The antibody Fv described here covers a compact patch on the Mrr domain-containing type IV restriction endonuclease of a Candidatus Bathyarchaeota archaeon. A loop with an exposed tyrosine runs into a helix that starts with proline and continues through lysine and arginines, placing rings to pack against beside a stretch of positive charge.

The target sequence: MSIRRSRTQPYEKGRGFEYKVKRHLEGVGYTVFRSGGSRGPADLVAIKRDEVLLIQCRLHGYLNPKRRERLRVLAGNLGARAILAYREGRRLTLEVIWGGGGGGGR

The starting antibody: VH: EVQLVESGGGLVQPGGSLRLSCAASGFTLSSYHMTWVRQAPGKGLEWVSYIEPYGSTTYYADSVKGRFTISRDNSKNTLYLQMNSLRAEDTAVYYCARYATGIYASGFDVWGQGTLVTVSS VL: DIQMTQSPSSLSASVGDRVTITCQASQDIEDDLNWYQQKPGKAPKLLIYDTDSLQTGVPSRFSGSGSGTDFTFTISSLQPEDIATYYCQQDYSYSGTFGQGTKVEIK

The predicted pose of the binder on its target:
């Protein structure tokens, strides 16, 4: 009998980090929605009065160039900001890919 | 026309050093994600190193980490791979390649012809 | 750390045959999977990106499909010029790992 790791294991690890990002943003006043689909434009959408964030979550600070560009273009079309959320050591880092303001390290 | 040309390969003894160059024409190299990929004789393709545009963010395969350094010189539109402490298993053809840009493009769309590095006593 | 496993390692087929190559990732890579062709003594050439998108100038007999961990590359009608080694490659992570390759030959 051969036992292969379930596909849900990688999704569960990524989903854990997505929930941490969601809770962080909720703590600073955003209403946050998770994308349910694998082909969605972003992992999270965070909304405040007058502000929309489109967020991709990765455990490491890498998002391939195609996905970076697609997120940037979508954010530009919507007047939103494009964010890459990742872990840098023990710290959550929010990198702004597109859109002004907000500052790093959120 | 868009082109990448590698140079600097050759025969080197174990423990030696070599610097590969990848000259770009038809585009501004520093604005692209760039990679080095190698292929040992009769073997498959192996990713070696990767550099993001404009900044100094670099990535390395575990097999070369600490020995190889990817860099670029914007004034010469050229990518480099500095290879130190060379080993027999580093013997390969080394390719440089460019990552595609645009919302409907992906993958490494432009490759050089490769340059052979032979590490042998 | 993402390992890419291609199958088969080699195959032999007649001109006009349908050829299928599979690629399996050690973890979910969504659709971040590319296919390259490499002819002897030449650099690799990108054929398909994002699992199923055909690179400009590539003949329509080449196609790709799959998602997550299981991917397929197909040549609908093998031509003499398709003799080559084919590689899958993930670009989900920065490490950009390749499958070991599939050598395609004419019977």
């Amino acid at each position: 009998m051969s036992i292969r790791r379930s596909r849900t294991q990688p999704y569960e690890k990524g989903r854990g980090f997505e929930y941490k990002v969601k809770r962080h943003l909720e703590g600073v006043g955003y209403t946050v929605f998770r994308s349910g689909g694998s082909r969605g434009p972003a992992d999270l959408v965070a909304i405040k009065r007058d502000e929309v964030l489109l967020i991709q979550c990765r455990l490491h600070g890498y998002l391939n160039p195609k996905r970076r560009e697609r997120l940037r273009v979508l954010a530009g079309n919507l007047g939103a900001r494009a964010i890459l959320a990742y872990r840098e050591g023990r710290r959550l880092t929010l990198e702004v890919i597109w859109g002004g303001g907000g500052g790093g390290g959120r | 026309e868009v082109q990448l040309v590698e140079s600097g390969g050759g025969l080197v003894q174990p423990g030696g050093s070599l610097r590969l160059s990848c000259a770009a024409s038809g585009f501004t190299l520093s604005s692209y994600h760039m990679t080095w990929v190698r292929q040992a004789p009769g073997k498959g393709l192996e990713w070696v190193s990767y550099i993001e545009p404009y900044g100094s963010t670099t990535y390395y395969a575990d097999s070369v980490k600490g020995r190889f350094t990817i860099s670029r010189d914007n004034s010469k539109n050229t990518l480099y791979l500095q290879m130190n402490s060379l080993r027999a298993e580093d013997t390969a053809v080394y390719y440089c390649a460019r990552y595609a840009t645009g919302i409907y493009a992906s993958g490494f769309d432009v490759w050089g012809q490769g340059t052979l590095v032979t590490v042998s006593s | 750390d993402i390992q890419m496993t291609q199958s088969p390692s080699s195959l032999s087929a007649s001109v006009g045959d349908r050829v299928t190559i599979t690629c399996q990732a050690s973890q979910d890579i969504e659709d971040d999977l590319n296919w390259y062709q490499q002819k002897p003594g030449k650099a690799p050439k990108l054929l398909i990106y994002d699992t199923d998108s055909l690179q400009t100038g590539v003949p329509s007999r080449f196609s790709g499909s799959g998602s997550g961990t299981d991917f397929t590359f197909t040549i609908s009608s093998l031509q003499p010029e398709d003799i080559a080694t084919y590689y899958c490659q993930q670009d989900y992570s920065y490490s950009g790992t390749f499958g070991q390759g599939t050598k395609v030959e004419i019977k």

Every structure and outcome here comes from a computer prediction, with nothing measured. Antibody residues are marked HC for heavy chain or LC for light chain and numbered sequentially along each; unmarked residues belong to the target. Each mutant is built on, and compared with, the best design so far, called the baseline.

## Isoleucine beside the proline

What happens on changing HC tyrosine 99 to isoleucine? Computed binding stays about level, and the baseline stands. The CDR-H3 tyrosine rests against Pro65, which isoleucine only grazes. HC Tyr50 also loses its hydrogen bond to Tyr62, and HC Ser106 its contact with Lys66, at no apparent net cost.

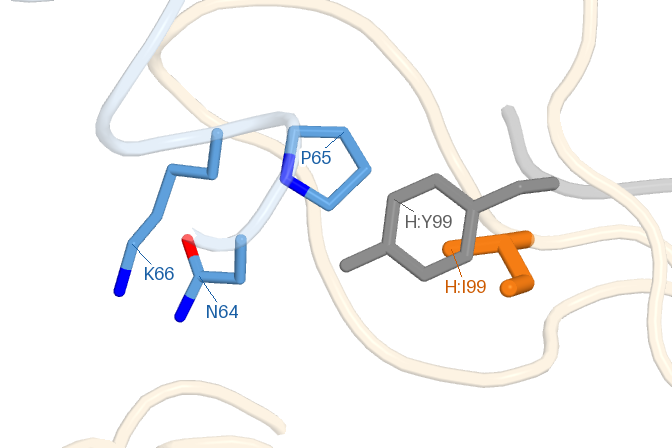
HC tyrosine 99 to isoleucine, with the old side chain gray, the new one orange and target residues Asn64, Pro65 and Lys66 blue. Each close-up shows one of several predicted models, with close polar atoms joined by dashes; the discussion ignores those that don't recur across predictions.

## A lysine and two histidines

How about HC threonine 57 to lysine, LC serine 93 to histidine and LC glycine 96 to histidine? Computed binding goes up, making this the new baseline. Neither the threonine nor the glycine has a steady partner. Now HC Lys57 in CDR-H2 forms a salt bridge with Glu95 and a hydrogen bond to the Gly61 backbone, despite the like charge of nearby Arg68.

In CDR-L3, LC His93 trades serine's faint touch on Tyr62 for packing against His60, while LC His96 both leans on Tyr62 and hydrogen bonds to it. Larger polar side chains seem to reach unused partners, though the credit cannot be divided.

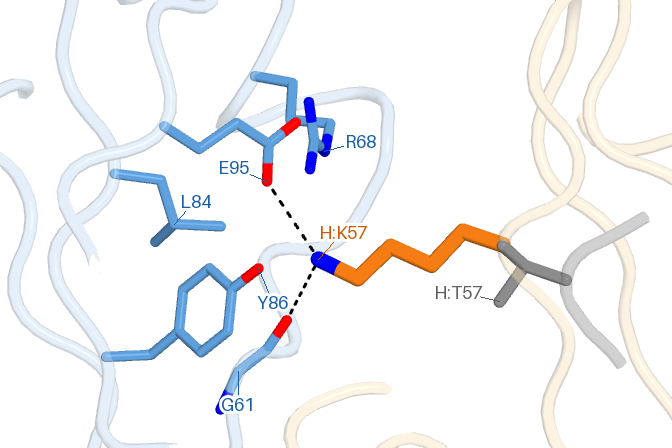
HC threonine 57 to lysine, with target Gly61, Arg68, Tyr86 and Glu95.

## Three acidic positions

What comes of HC glutamate 52 to aspartate, LC aspartate 50 to methionine and LC aspartate 91 to leucine? The mutant scores far below the baseline. LC Met50 cannot keep the salt bridge to Lys66. LC Leu91 retains a backbone hydrogen bond to Asn64 but loses the packing there and the hydrogen bond to Tyr62, while HC Asp52 gives up a marginal contact with Arg68. Hydrophobic replacements plausibly leave polar target groups unsatisfied.

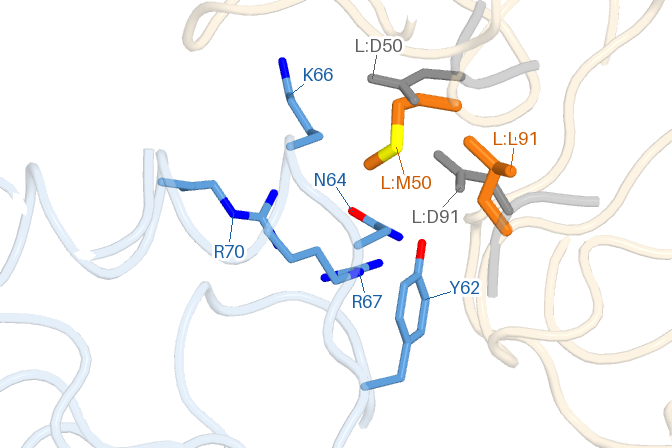
LC aspartate 91 to leucine and LC aspartate 50 to methionine, with target Tyr62, Asn64, Lys66, Arg67 and Arg70.

## A ring in CDR-L2

Does LC aspartate 50 to tyrosine make a difference? The prediction is essentially a tie, so aspartate stays. Tyrosine still lies against Lys66 and adds a hydrogen bond to Arg70, which may offset the loss of the Lys66 salt bridges from this position and LC Asp32. The backbone hydrogen bond of HC Ile103 also shifts from Arg70 to Lys66.

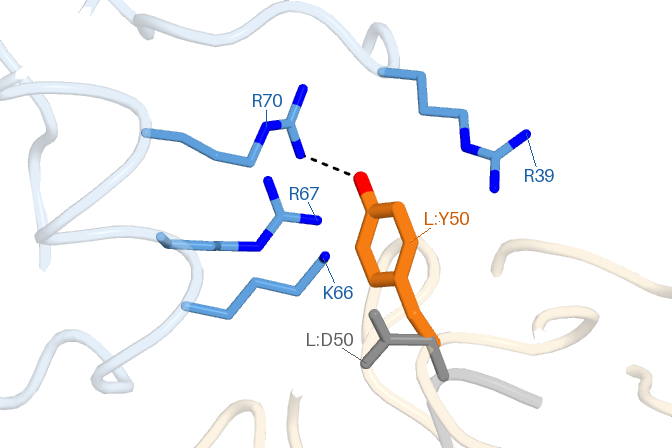
LC aspartate 50 to tyrosine, with target Lys66, Arg67 and Arg70.

## Glycine in CDR-H2

What does HC glutamate 52 to glycine do? Computed binding hardly moves, and the baseline is unchanged. Glutamate only brushes Arg68, so there seems little to lose by removing it. LC Tyr94 picks up a contact with His60, without evident benefit.

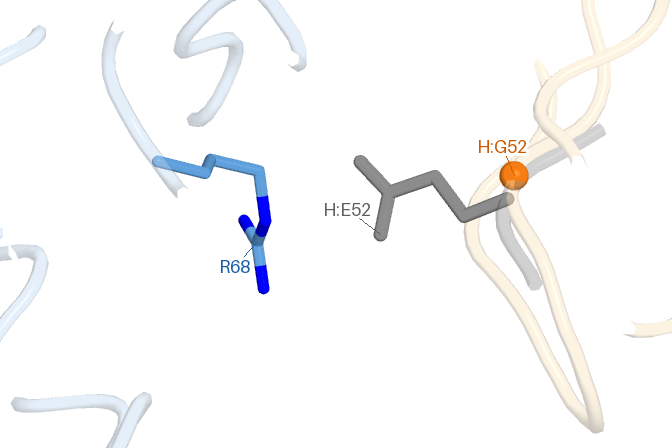
HC glutamate 52 to glycine, with target Arg68.

## Around Pro65 and Tyr62

What if we combine HC histidine 33 to tyrosine, HC tyrosine 99 to isoleucine and LC histidine 96 to glycine? This mutant comes out behind in the prediction. HC Tyr33 preserves the packing against Pro65 and adds a hydrogen bond to Arg68, but HC Ile99 scarcely reaches the proline and LC Gly96 lets go of Tyr62. Since the isoleucine alone is neutral in the starting design, losing LC His96 is a reasonable suspect.

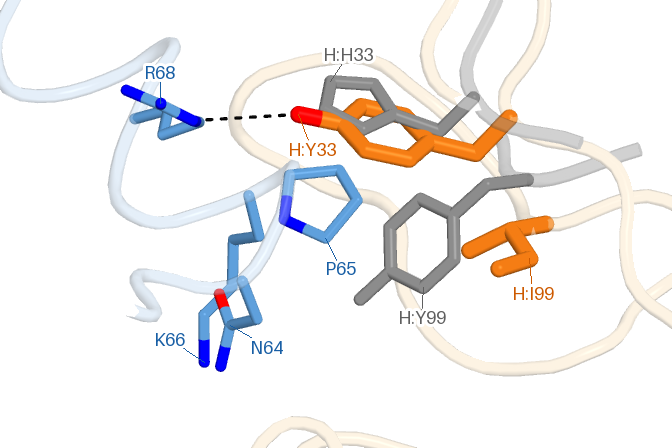
HC histidine 33 to tyrosine and HC tyrosine 99 to isoleucine, with target Pro65 and Arg68.

## Two arginines and an isoleucine

How do HC lysine 57 to arginine, HC tyrosine 59 to isoleucine and HC serine 106 to arginine fare? Computed binding goes down sharply. HC Arg57 keeps the bond to Gly61 but misses Glu95, HC Ile59 loses most of the packing against Tyr62, and HC Arg106 leaves Lys66. HC Ile103 also comes away from Glu69 and Arg70, suggesting that a bulky cation near this basic helix may displace CDR-H3.

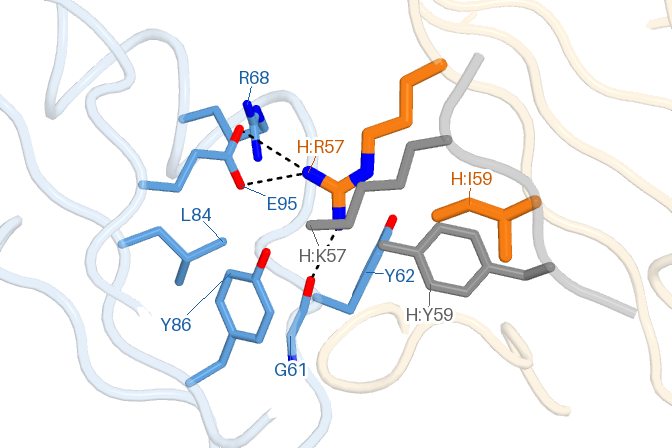
HC lysine 57 to arginine and HC tyrosine 59 to isoleucine, with target Gly61, Tyr62, Arg68 and Glu95.

## Three aliphatic side chains

What follows from HC tyrosine 99 to leucine, HC tyrosine 104 to isoleucine and LC aspartate 32 to isoleucine? Together they are expected to hurt. LC Asp32 in CDR-L1 hydrogen bonds to Asn64 and forms salt bridges with Lys66 and Arg67; isoleucine keeps only its packing against Arg67. That loss probably outweighs a new backbone bond from HC Ile104 to Lys66 and a new salt bridge from LC Asp50 to Arg67. HC Leu99 still covers Pro65.

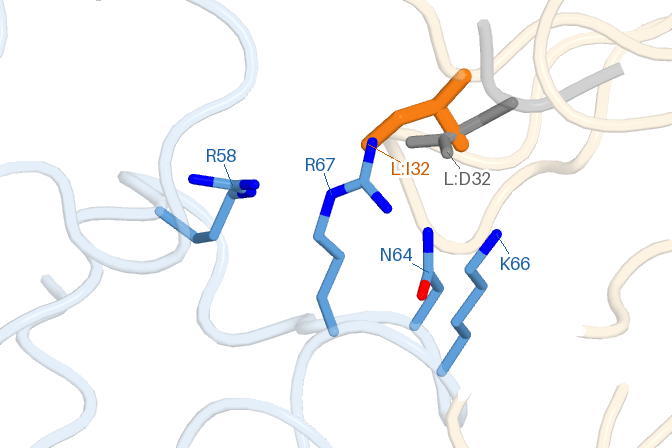
LC aspartate 32 to isoleucine, with target Asn64, Lys66 and Arg67.

## Light chain carboxylates

Where do LC glutamate 30 to asparagine, LC aspartate 32 to tyrosine and LC aspartate 91 to valine lead? The mutant falls far behind in the prediction. It cannot be placed reliably on the target, so its contacts are unknown. The original acids together engage Tyr62, Asn64, Lys66 and Arg67, and removing them probably erodes the charge match.

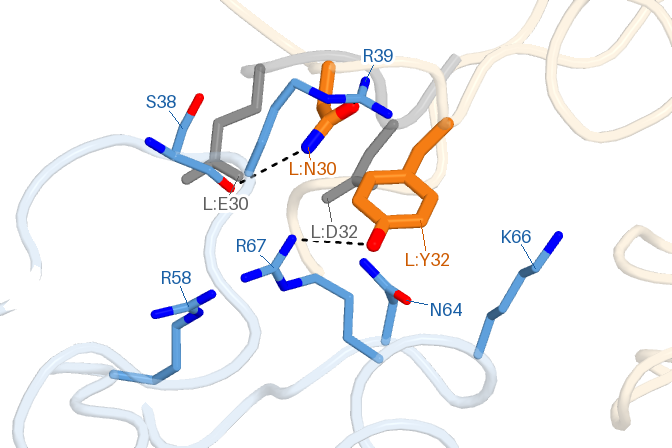
LC aspartate 32 to tyrosine and LC glutamate 30 to asparagine, with target Asn64, Lys66 and Arg67.

## Serines in CDR-L1

What about HC tyrosine 50 to isoleucine, LC aspartate 31 to serine and LC aspartate 32 to serine? The combination scores below the baseline. Both serines hydrogen bond to Arg67, but the aspartates' salt bridges and the bond to Asn64 disappear. HC Ile50 only skims Tyr62, and HC Ile103 loses its backbone bond to Arg70. Reduced charge attraction and looser packing could both contribute.

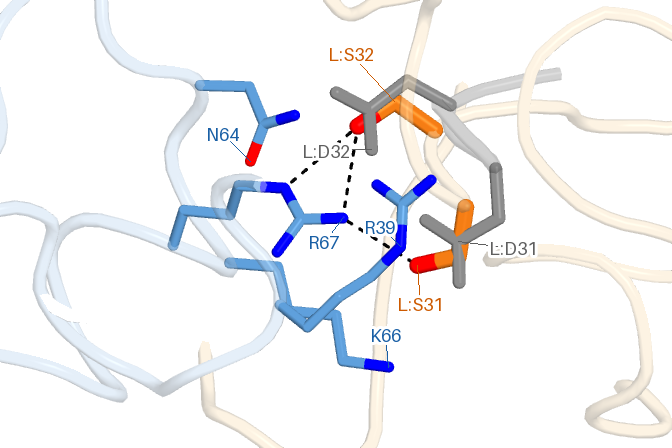
LC aspartate 32 to serine and LC aspartate 31 to serine, with target Asn64, Lys66 and Arg67.

## Valine beside the proline

How does HC tyrosine 99 to valine compare? It comes out ahead in the prediction and becomes the baseline. Valine sits against Pro65 as tyrosine does, and LC Tyr94 gains a contact with His60. A compact side chain may fit more comfortably, but the contacts do not settle why: the same His60 contact appears in the neutral HC Gly52 mutant.

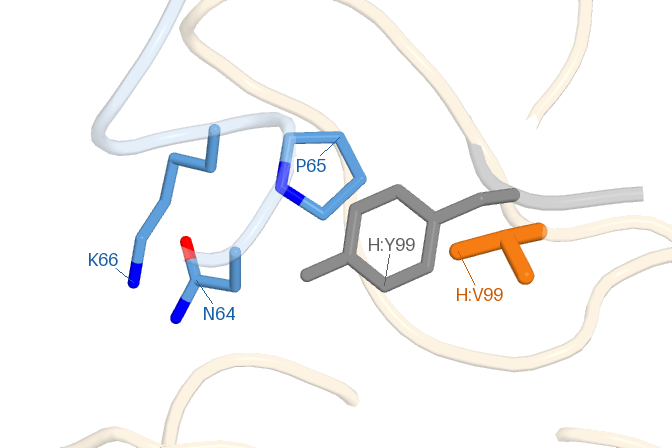
HC tyrosine 99 to valine, with target Asn64, Pro65 and Lys66.

## Two asparagines and an arginine

What is the effect of HC glutamate 52 to asparagine, HC tyrosine 104 to asparagine and HC alanine 105 to arginine? Computed binding goes up, and all three join the baseline. HC Asn104 turns a glancing contact with Arg70 into a hydrogen bond. HC Tyr59 gains bonds to the backbone of His60 and Tyr62, and HC Ser106 settles against Lys66.

These gains appear to outweigh losing the salt bridge that HC Glu52 makes with Arg68 in the preceding baseline, along with the contact between LC His93 and His60. HC Arg105, like alanine, hardly meets Lys66. No single mutation can claim the result.

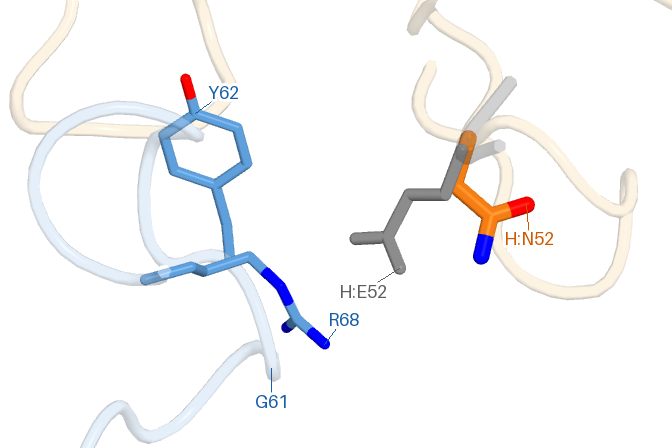
HC glutamate 52 to asparagine, with target Gly61, Tyr62 and Arg68.

## Across three loops

What happens with HC isoleucine 103 to asparagine, LC glutamate 30 to tryptophan and LC tyrosine 94 to valine? They are expected to hurt badly. HC Ile103 nestles against Glu69, Arg70 and Val73, whereas asparagine offers just a backbone hydrogen bond to Glu69. LC Trp30 forfeits the Arg67 salt bridge, LC Val94 reaches Tyr62 but not His60, and HC Tyr59 loses its bonds to those two residues. The hold on both helix and loop seems to loosen.

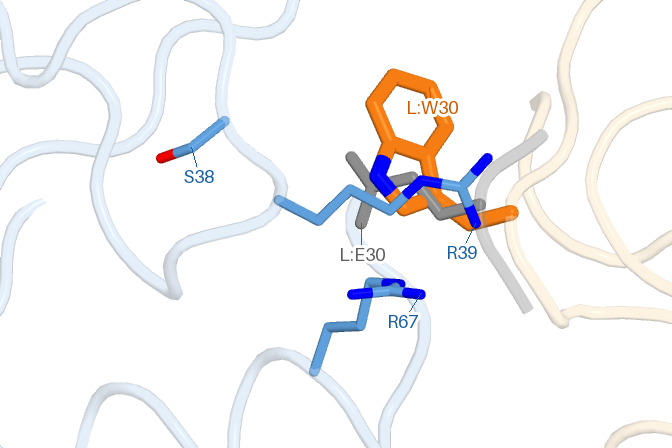
LC glutamate 30 to tryptophan, with target Ser38, Arg39 and Arg67.

## Two threonines and a tyrosine

How does the design respond to HC arginine 105 to threonine, HC phenylalanine 108 to tyrosine and LC tyrosine 94 to threonine? It scores far below the baseline. Neither HC position has much direct contact before or after, while LC Thr94 keeps Tyr62 but loses His60. HC Lys57 also parts from Gly61 and Tyr86, and HC Tyr59 from His60. This suggests a shifted fit that new bonds from HC Tyr50 to Tyr62 and LC Glu30 to Arg58 cannot offset.

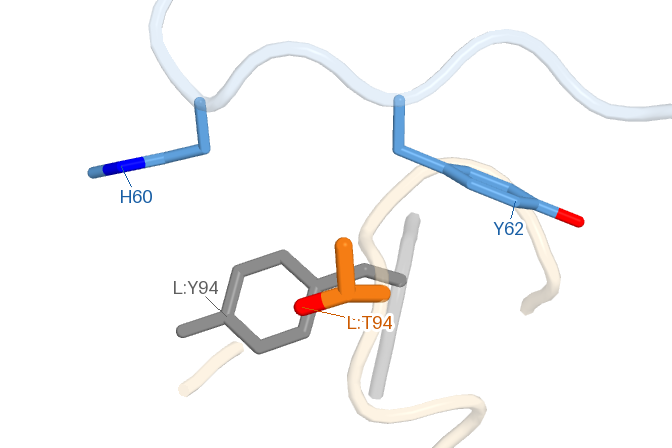
LC tyrosine 94 to threonine, with target His60 and Tyr62.

## CDR-H3 and CDR-L1 together

What do HC valine 99 to tryptophan, HC alanine 100 to serine and LC glutamate 30 to histidine bring? Computed binding goes down. HC Trp99 still contacts Pro65, while HC Ser100 loses a faint touch there. LC His30 rests on Ser38 in place of the salt bridge to Arg67. The missing charge pair or tryptophan's bulk may be responsible, despite an added bond from LC Asp91 to Asn64.

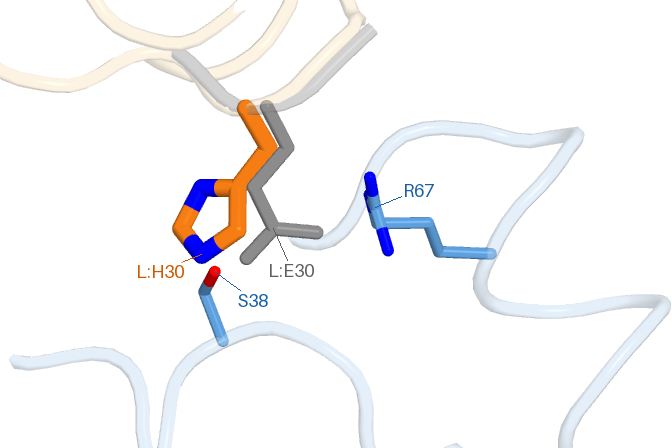
LC glutamate 30 to histidine, with target Ser38 and Arg67.

## A single hydroxyl

Does HC tyrosine 50 to phenylalanine matter? It comes out behind in the prediction, so tyrosine stays. The ring still meets Tyr62 and now Pro65 too, but HC Lys57 leaves Tyr86 and HC Tyr59 loses its bonds to the His60 and Tyr62 backbone. The hydroxyl makes no target hydrogen bond in the baseline, so it may help by positioning its CDR-H2 neighbours.

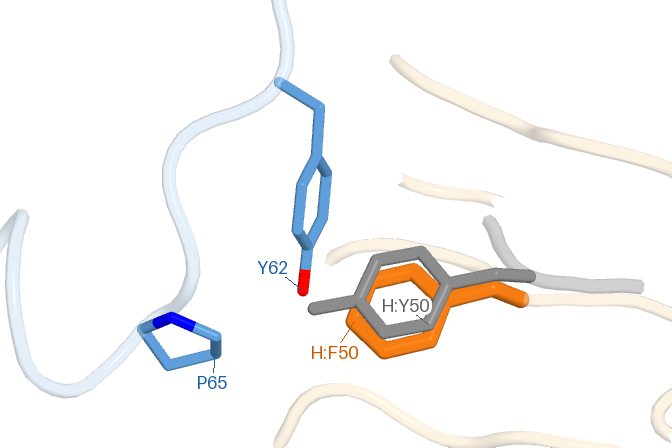
HC tyrosine 50 to phenylalanine, with target Tyr62 and Pro65.

## What this surface favors

The best design carries HC Asn52, Lys57, Val99, Asn104 and Arg105, plus LC His93 and His96. It comes out far ahead of the start in the prediction, with moderate confidence in the modelled interface.

Its sequence: VH: EVQLVESGGGLVQPGGSLRLSCAASGFTLSSYHMTWVRQAPGKGLEWVSYINPYGSKTYYADSVKGRFTISRDNSKNTLYLQMNSLRAEDTAVYYCARVATGINRSGFDVWGQGTLVTVSS VL: DIQMTQSPSSLSASVGDRVTITCQASQDIEDDLNWYQQKPGKAPKLLIYDTDSLQTGVPSRFSGSGSGTDFTFTISSLQPEDIATYYCQQDYHYSHTFGQGTKVEIK

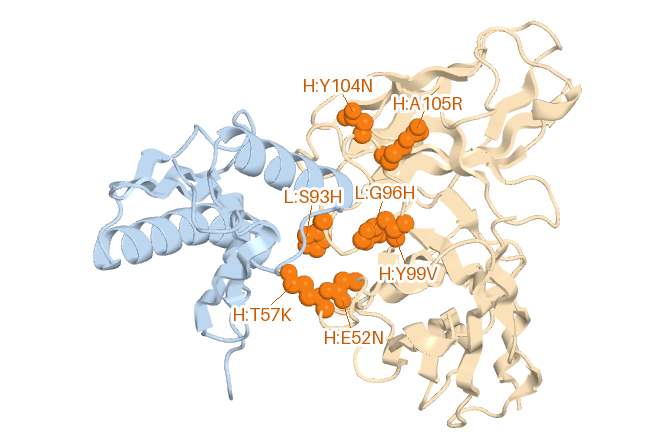
The final complex, with the target pale blue, the antibody pale orange and side chains that differ from the start as orange spheres.

Along the helix, the predictions favor acids facing Lys66 and Arg67, especially LC Glu30 and LC Asp32. Every mutant replacing either falls behind, although each carries other mutations too. LC position 50 is more forgiving and accepts tyrosine. Hydrophobic packing comes from a compact HC Val99 on Pro65 and from HC Ile103 against Glu69, Arg70 and Val73, with polar HC Asn104 bonding to Arg70.

Around the loop from His60 to Asn64, the predictions favor rings that can also hydrogen bond: HC Tyr50, HC Tyr59, LC Tyr94 and LC His96. LC Asp91 holds Asn64, and HC Lys57 links the Gly61 backbone to Glu95. The computed results argue against stripping the light chain's acids, shrinking the rings around Tyr62 or removing the HC Tyr50 hydroxyl, and more tentatively against a large cation at HC position 106.